Scientist: The target is a bacterial Clan AA aspartic protease.

Target sequence: MITGTVNPDREATISLPLRGPDEREQEIEAVIDTGFNGFLTLPPAVIMALDLAFIGRGRAILANGSEDLFDIHEATVDWGDQTLSVEAEAADADPLVGTALLYGHDLRIHMVDGGVVTIARLTA

Starting binder sequence: QIPELFRRALRALAPGRTRAEVEEGYAEFLRTMSDEPLSGKEQRAFDYLEAQFEKRRRRFERQ

Structure prediction before any mutation:
Amino acid sequence: MITGTVNPDREATISLPLRGPDEREQEIEAVIDTGFNGFLTLPPAVIMALDLAFIGRGRAILANGSEDLFDIHEATVDWGDQTLSVEAEAADADPLVGTALLYGHDLRIHMVDGGVVTIARLTA
Amino acid sequence: QIPELFRRALRALAPGRTRAEVEEGYAEFLRTMSDEPLSGKEQRAFDYLEAQFEKRRRRFERQ
């Protein structure tokens, strides 16, 4: 089970351990975003700090029909009792955890300042 | 070098840091980065980290 808190900015957050090559490690505050269908977004500062390997580019079509390109990097995360290799999308914003990581889990948020966030694997 | 300085800043911003730890980390970040020539990507990463320190400081003021 993964636990976190609602921060003073009313964001449901977890502490997410990240690893890069050469035993580079960093624990970050990541915001739970059920509107994001990917795994993870990371800001360039984190990608640079951990030397996360570039593995490709993604493309999003904006509301005005234009294209937005973004870099994709490989990140290793501790997700509950698992260590996972996931695609992290580069973005100049707070780190986000998306539904690709949340899938198969029960997400509970006590949406009050300091409220508990829990993420538990659903059993079939 | 620049990635190591960013890593030190991120450690000061890790979950659970006290106000004193964050303030000291912010001061160190500004001091160590003040004379570094930065590329465009490095400047954007610097700006992001500065904003994160300011966001964290505002959280302490709300307590």
């Amino acid at each position: 089970m993964i636990t976190g808190t609602v921060n003073p900015d009313r964001e449901a957050t977890i502490s997410l351990p990240l690893r890069g090559p050469d035993e580079r490690e960093q624990e970050i505050e990541a915001v739970i975003d059920t509107g994001f269908n990917g795994f993870l977004t990371l800001p360039p500062a984190v990608i640079m700090a951990l030397d996360l390997a570039f593995i490709g580019r993604g493309r999003a079509i904006l509301a005005n029909g234009s294209e937005d390109l973004f870099d994709i990097h490989e990140a290793t995360v501790d997700w509950g009792d698992q260590t996972l290799s996931v695609e992290a999308e580069a973005a100049d914003a707070d780190p986000l955890v998306g539904t690709a990581l949340l899938y198969g889990h029960d997400l509970r948020i006590h949406m009050v300042d300091g409220g508990v966030v829990t993420i538990a694997r659903l059993t079939a | 070098q620049i990635p190591e300085l960013f890593r030190r800043a991120l450690r000061a911003l890790a979950p659970g840091r006290t106000r004193a730890e964050v303030e000291e980390g912010y001061a160190e970040f500004l001091r160590t980065m003040s004379d570094e020539p930065l590329s465009g990507k490095e400047q954007r990463a610097f700006d992001y980290l500065e904003a994160q320190f300011e966001k964290r400081r505002r959280r302490f003021e709300r307590q």

Colleague: The structures and binding effects here are all model predictions, so experiments might show something different.

Scientist: The first design is Q52H, in the binder's third helix, where the glutamine hydrogen-bonds to the target's D94. How does histidine do?

Colleague: It underperforms the starting design in silico, so that design remains our baseline. The histidine only grazes D94, and the hydrogen bond is gone. Its rigid ring probably cannot place a donor where the flexible glutamine does.

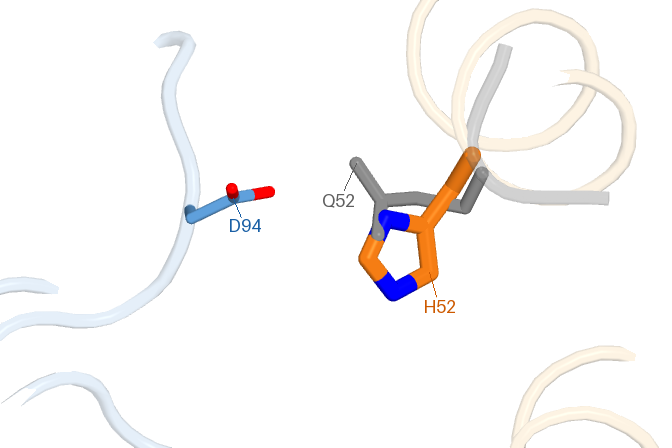
Q52H beside the target's D94, with the old side chain in gray, the new one in orange and target residues in blue. Here and below, any dashes link polar atoms that lie close in one sampled model; the text follows the consensus of the predictions, so the two can differ.

Scientist: The binder's A14 sits in a loop and just brushes the target's Q26 and E27. What about A14K?

Colleague: That replacement is predicted to be damaging, and alanine stays. The lysine lies against E27 and forms a salt bridge with it, which looks favorable, so the contacts don't explain the result.

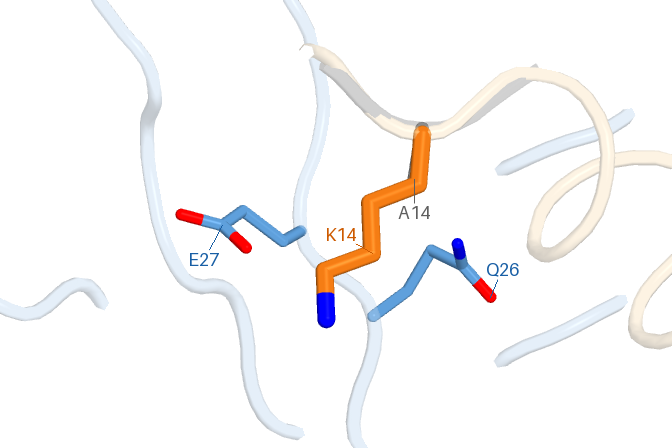
A14K with the target's Q26 and E27.

Scientist: In the binder's third helix, Y48 rests against the target's P43. What does Y48T do?

Colleague: It underperforms the baseline in silico. Threonine makes only glancing contact with the target's P43, P44, D92 and A93, and some packing shifts elsewhere. Aromatic rings stack well on proline, and threonine is probably too short to cover that surface.

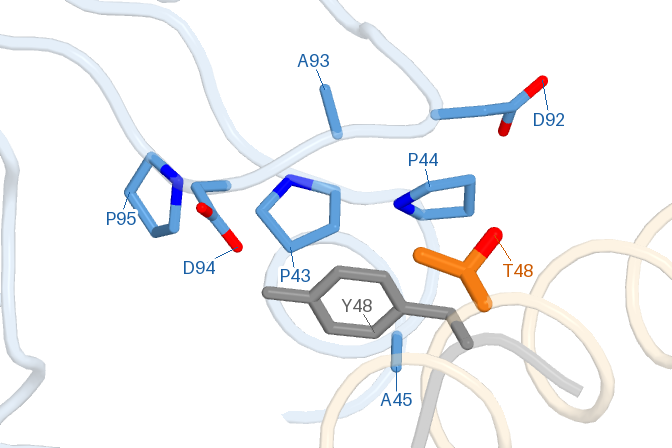
Y48T among the target's P43, P44, A45, D92 and A93.

Scientist: R7, in the binder's first helix, touches the target's R24 and A49 and hydrogen-bonds to the A49 backbone. That puts like charges close together. How does R7W fare?

Colleague: The prediction is that it's damaging, so arginine is kept. Tryptophan removes the charge pairing, still touches R24 and A49, and bonds to the target's E25 backbone instead. The binder's E4 also gains a salt bridge to R24. However, the binder's P15 loses contact with the target's I28 and E29, and the binder's K55 loses its salt bridge to the target's E11. Those distant losses may outweigh the local gains.

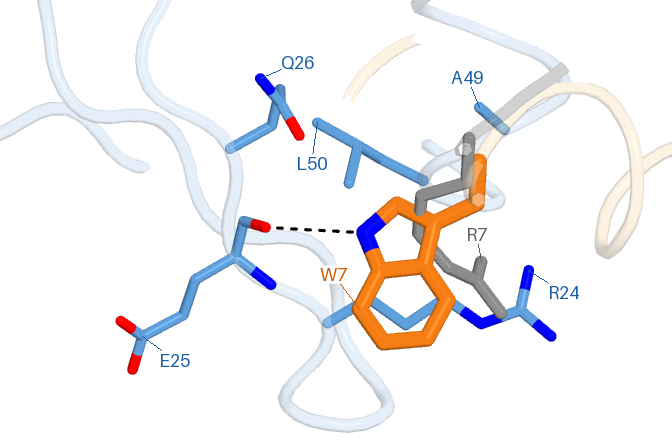
R7W near the target's R24, E25 and A49.

Scientist: That loop proline nestles against the target's S15, E27, I28 and E29. What happens with P15I?

Colleague: It underperforms by a wide margin in silico. No reliable bound arrangement emerges, so there are no new contacts to interpret. Proline restricts the backbone and may hold the loop in a shape that fits these target strands.

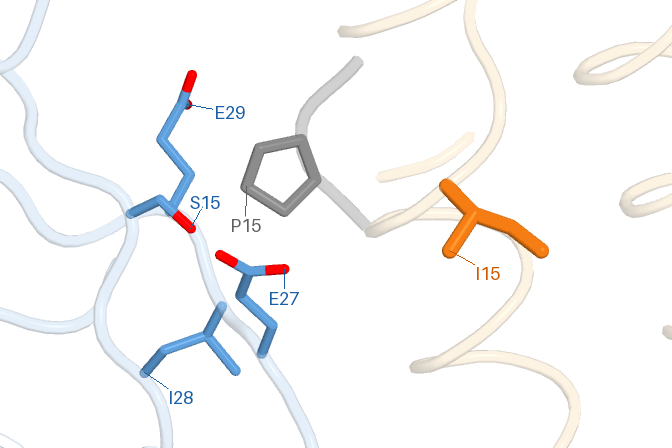
P15I laid onto the earlier design's pose, with the target's S15, E27, I28 and E29.

Scientist: The binder's L10, in the first helix, lies against the target's Q26 and V46, and its backbone hydrogen-bonds to Q26. What about L10S?

Colleague: Serine is predicted to be severely damaging, and the binder cannot be placed with confidence. A small polar side chain probably cannot supply the greasy contact that leucine makes with V46.

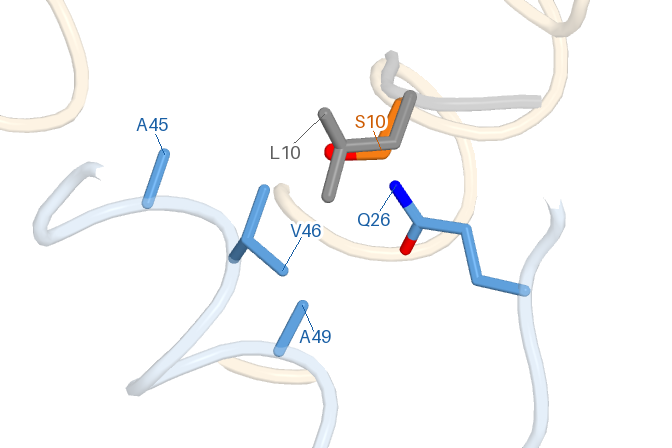
L10S with the target's Q26, A45, V46 and A49.

Scientist: And L10K, putting a long, charged side chain where leucine meets Q26 and V46?

Colleague: This design also heavily underperforms in silico, with its binding geometry left uncertain. Length alone seems insufficient, and burying a charge beside the target's valine would likely be costly.

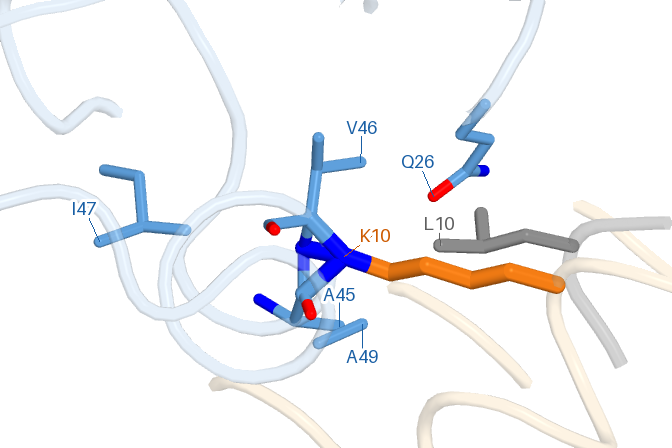
L10K near the target's Q26, A45, V46 and A49.

Scientist: Back in the binder's loop, P15F replaces the proline touching the target's S15 and E27 through E29. How does an aromatic ring do?

Colleague: It is predicted to be highly damaging, again without a dependable pose. Since both isoleucine and phenylalanine fall short, proline's compact shape or backbone constraint probably matters more than hydrophobicity.

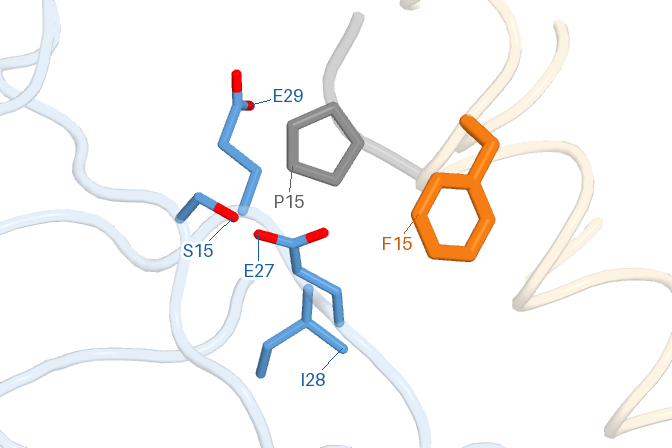
P15F overlaid on the earlier design's pose, beside the target's S15, E27, I28 and E29.

Scientist: K41, in the binder's third helix, contacts the target's M48 and forms a salt bridge with its D71. What does K41L change?

Colleague: It is predicted to be tolerated, about level with the baseline, and isn't carried forward. Leucine gives up the salt bridge, keeps M48 and adds the target's P44. The extra nonpolar contact may offset the loss, or the salt bridge may contribute little.

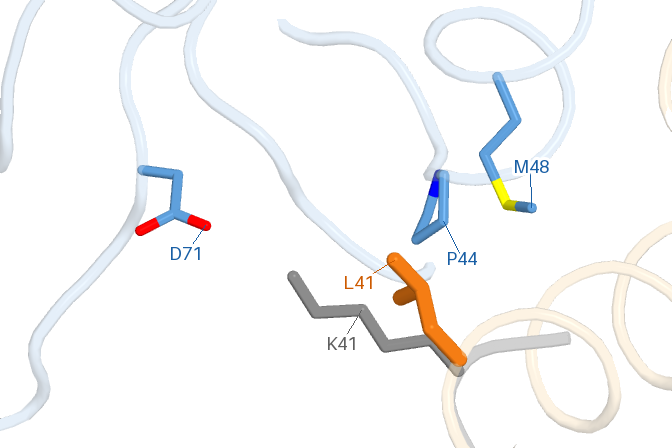
K41L with the target's P44, M48 and D71.

Scientist: What about L10Y, exchanging the leucine against the target's Q26 and V46 for something larger?

Colleague: In silico it underperforms badly, and no trustworthy placement is found. Tyrosine may be too bulky and rigid for the space leucine occupies.

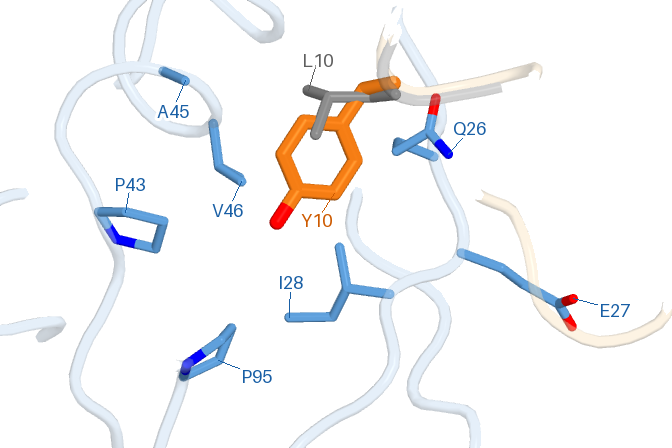
L10Y amid the target's Q26, I28, P43 and V46.

Scientist: Next door, the binder's R11 only skims the target's Q26. How does R11K compare?

Colleague: It performs about the same in silico, so the baseline is unchanged. Lysine has similarly faint contact with Q26, while the binder's R7 loses contact with the target's R24. A swap that preserves charge at the edge of the interface plausibly matters little.

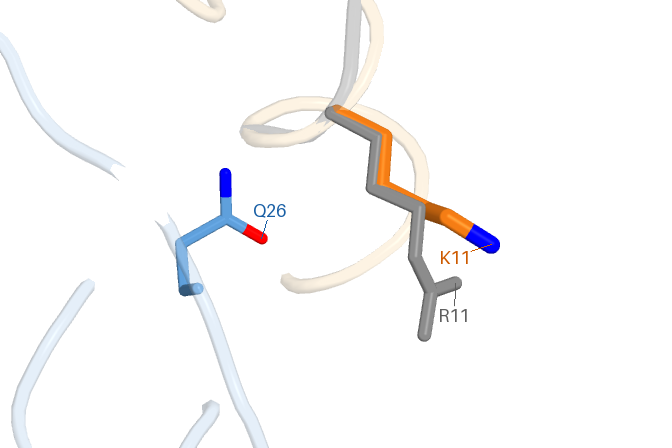
R11K beside the target's Q26.

Scientist: R59, late in the binder's third helix, touches the target's N7 and P8 and makes a salt bridge with its E29. What does R59W do?

Colleague: It outperforms in silico and becomes the new baseline. Tryptophan spreads across the target's loop at N7, P8 and D9, and hydrogen-bonds to D9. The binder's R56 takes over the salt bridge to E29, although its K55 loses the one to the target's E11. The gain probably comes from covering the loop with a broad ring while E29 still has a partner.

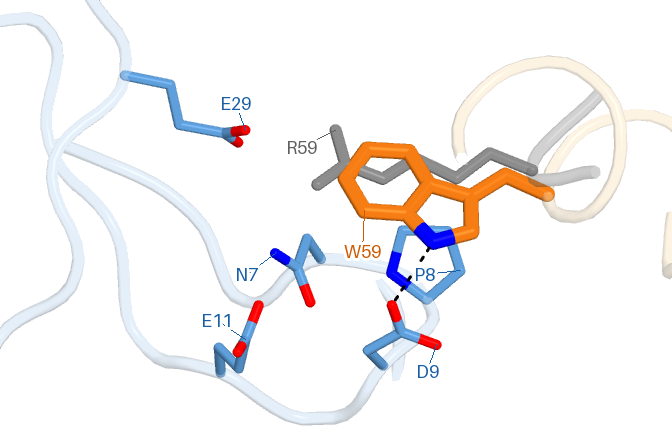
R59W with the target's N7, P8, D9, E11 and E29.

Scientist: With W59 in place, the binder's L10 still meets the target's Q26 and V46. How does L10S fare on this baseline?

Colleague: Once more it is predicted to be severely damaging. This time there are contacts to read: serine touches Q26 and hydrogen-bonds to it, but no longer reaches V46. That supports the idea that a polar bond cannot substitute for nonpolar packing here.

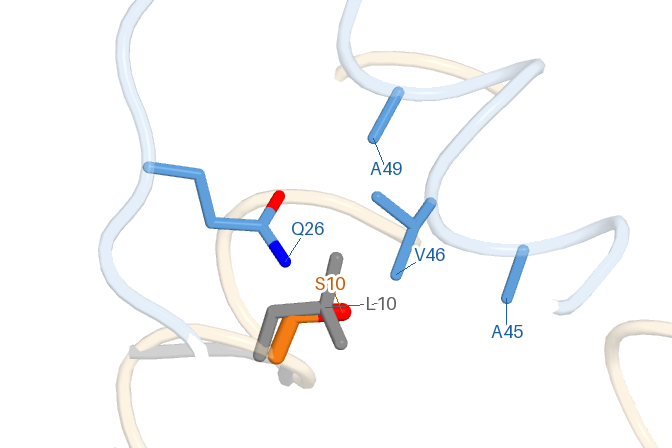
L10S shown against the target's Q26, A45, V46 and A49.

Scientist: In this baseline, the binder's Y48 lies over the target's P43, A45 and A93. What about Y48W?

Colleague: That replacement is predicted to be advantageous, and it joins R59W in the baseline. Tryptophan keeps those contacts and adds a hydrogen bond to the A93 backbone. Together with the threonine result, this suggests the patch suits a large aromatic face, with the ring's NH providing a well-placed donor.

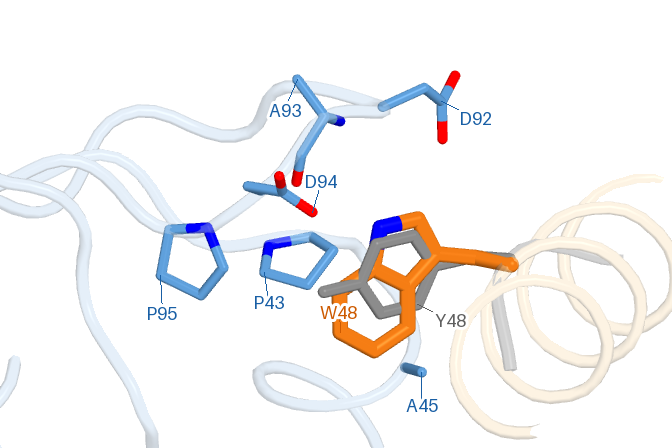
Y48W among the target's P43, A45, D92 and A93.

Scientist: L10M keeps a hydrophobic side chain where leucine touches the target's Q26 and V46. How does it do?

Colleague: It underperforms in silico, though less drastically than the other replacements there, and leucine stays. Methionine still touches both residues, but the backbone hydrogen bond to Q26 disappears, and the binder's P15 loses the target's S15, E27 and I28. Leucine's branched shape may help seat the neighboring loop.

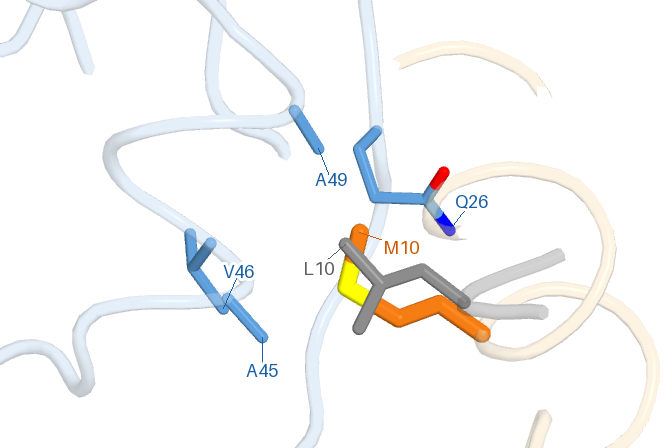
L10M with the target's Q26, A45, V46 and A49.

Scientist: The binder's A45, in the third helix, sits against the target's P44 and the target's own A45. What happens with A45V?

Colleague: Valine is predicted to be damaging and isn't kept. It retains those contacts and reaches the target's M48, but the binder's W48 loses its hydrogen bond to the target's A93. The added bulk may nudge the helix away from its best position.

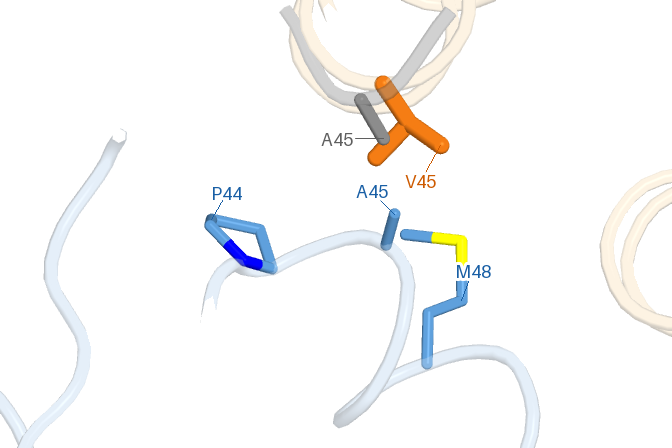
The binder's A45V beside the target's P44, A45 and M48.

Scientist: Which design comes out best overall?

Colleague: The one carrying R59W and Y48W. It far outperforms the starting design in silico, and its interface is predicted with confidence.

Final binder sequence: QIPELFRRALRALAPGRTRAEVEEGYAEFLRTMSDEPLSGKEQRAFDWLEAQFEKRRRWFERQ

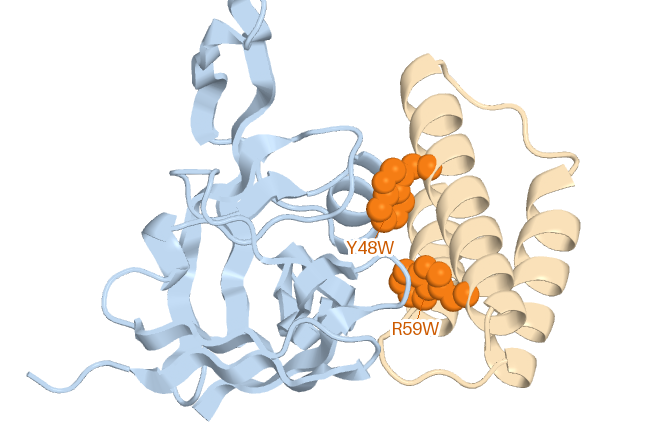
The whole final complex, with the target in pale blue, the binder in pale orange and the side chains changed by Y48W and R59W as orange spheres.

Scientist: So what does this target want from a binder?

Colleague: The predictions favor tryptophan at binder positions 48 and 59, each covering a target proline and making a hydrogen bond nearby. W48 meets the target's P43, A45 and A93, and W59 meets its N7 to D9 loop. They also strongly favor keeping the binder's L10 against the target's Q26 and V46, and the binder's P15 against the strands around the target's I28.

Around these anchors, the modelled preference is for a small alanine at binder positions 14 and 45, arginine at 7, and glutamine at 52 to bond with the target's D94. The binder's R44, K55 and R56 pair with the target's D92, D94 and E29, respectively, though no replacement tests their value. Binder positions 11 and 41 look more forgiving, on the evidence of one replacement each.

The predictions argue against polar, charged or aromatic residues at binder position 10, where even methionine falls short. They also argue against trading the binder's P15 for a larger hydrophobic residue, shrinking position 48 or enlarging position 45. A new local contact is not enough to favor a replacement, especially when it loosens an anchor elsewhere.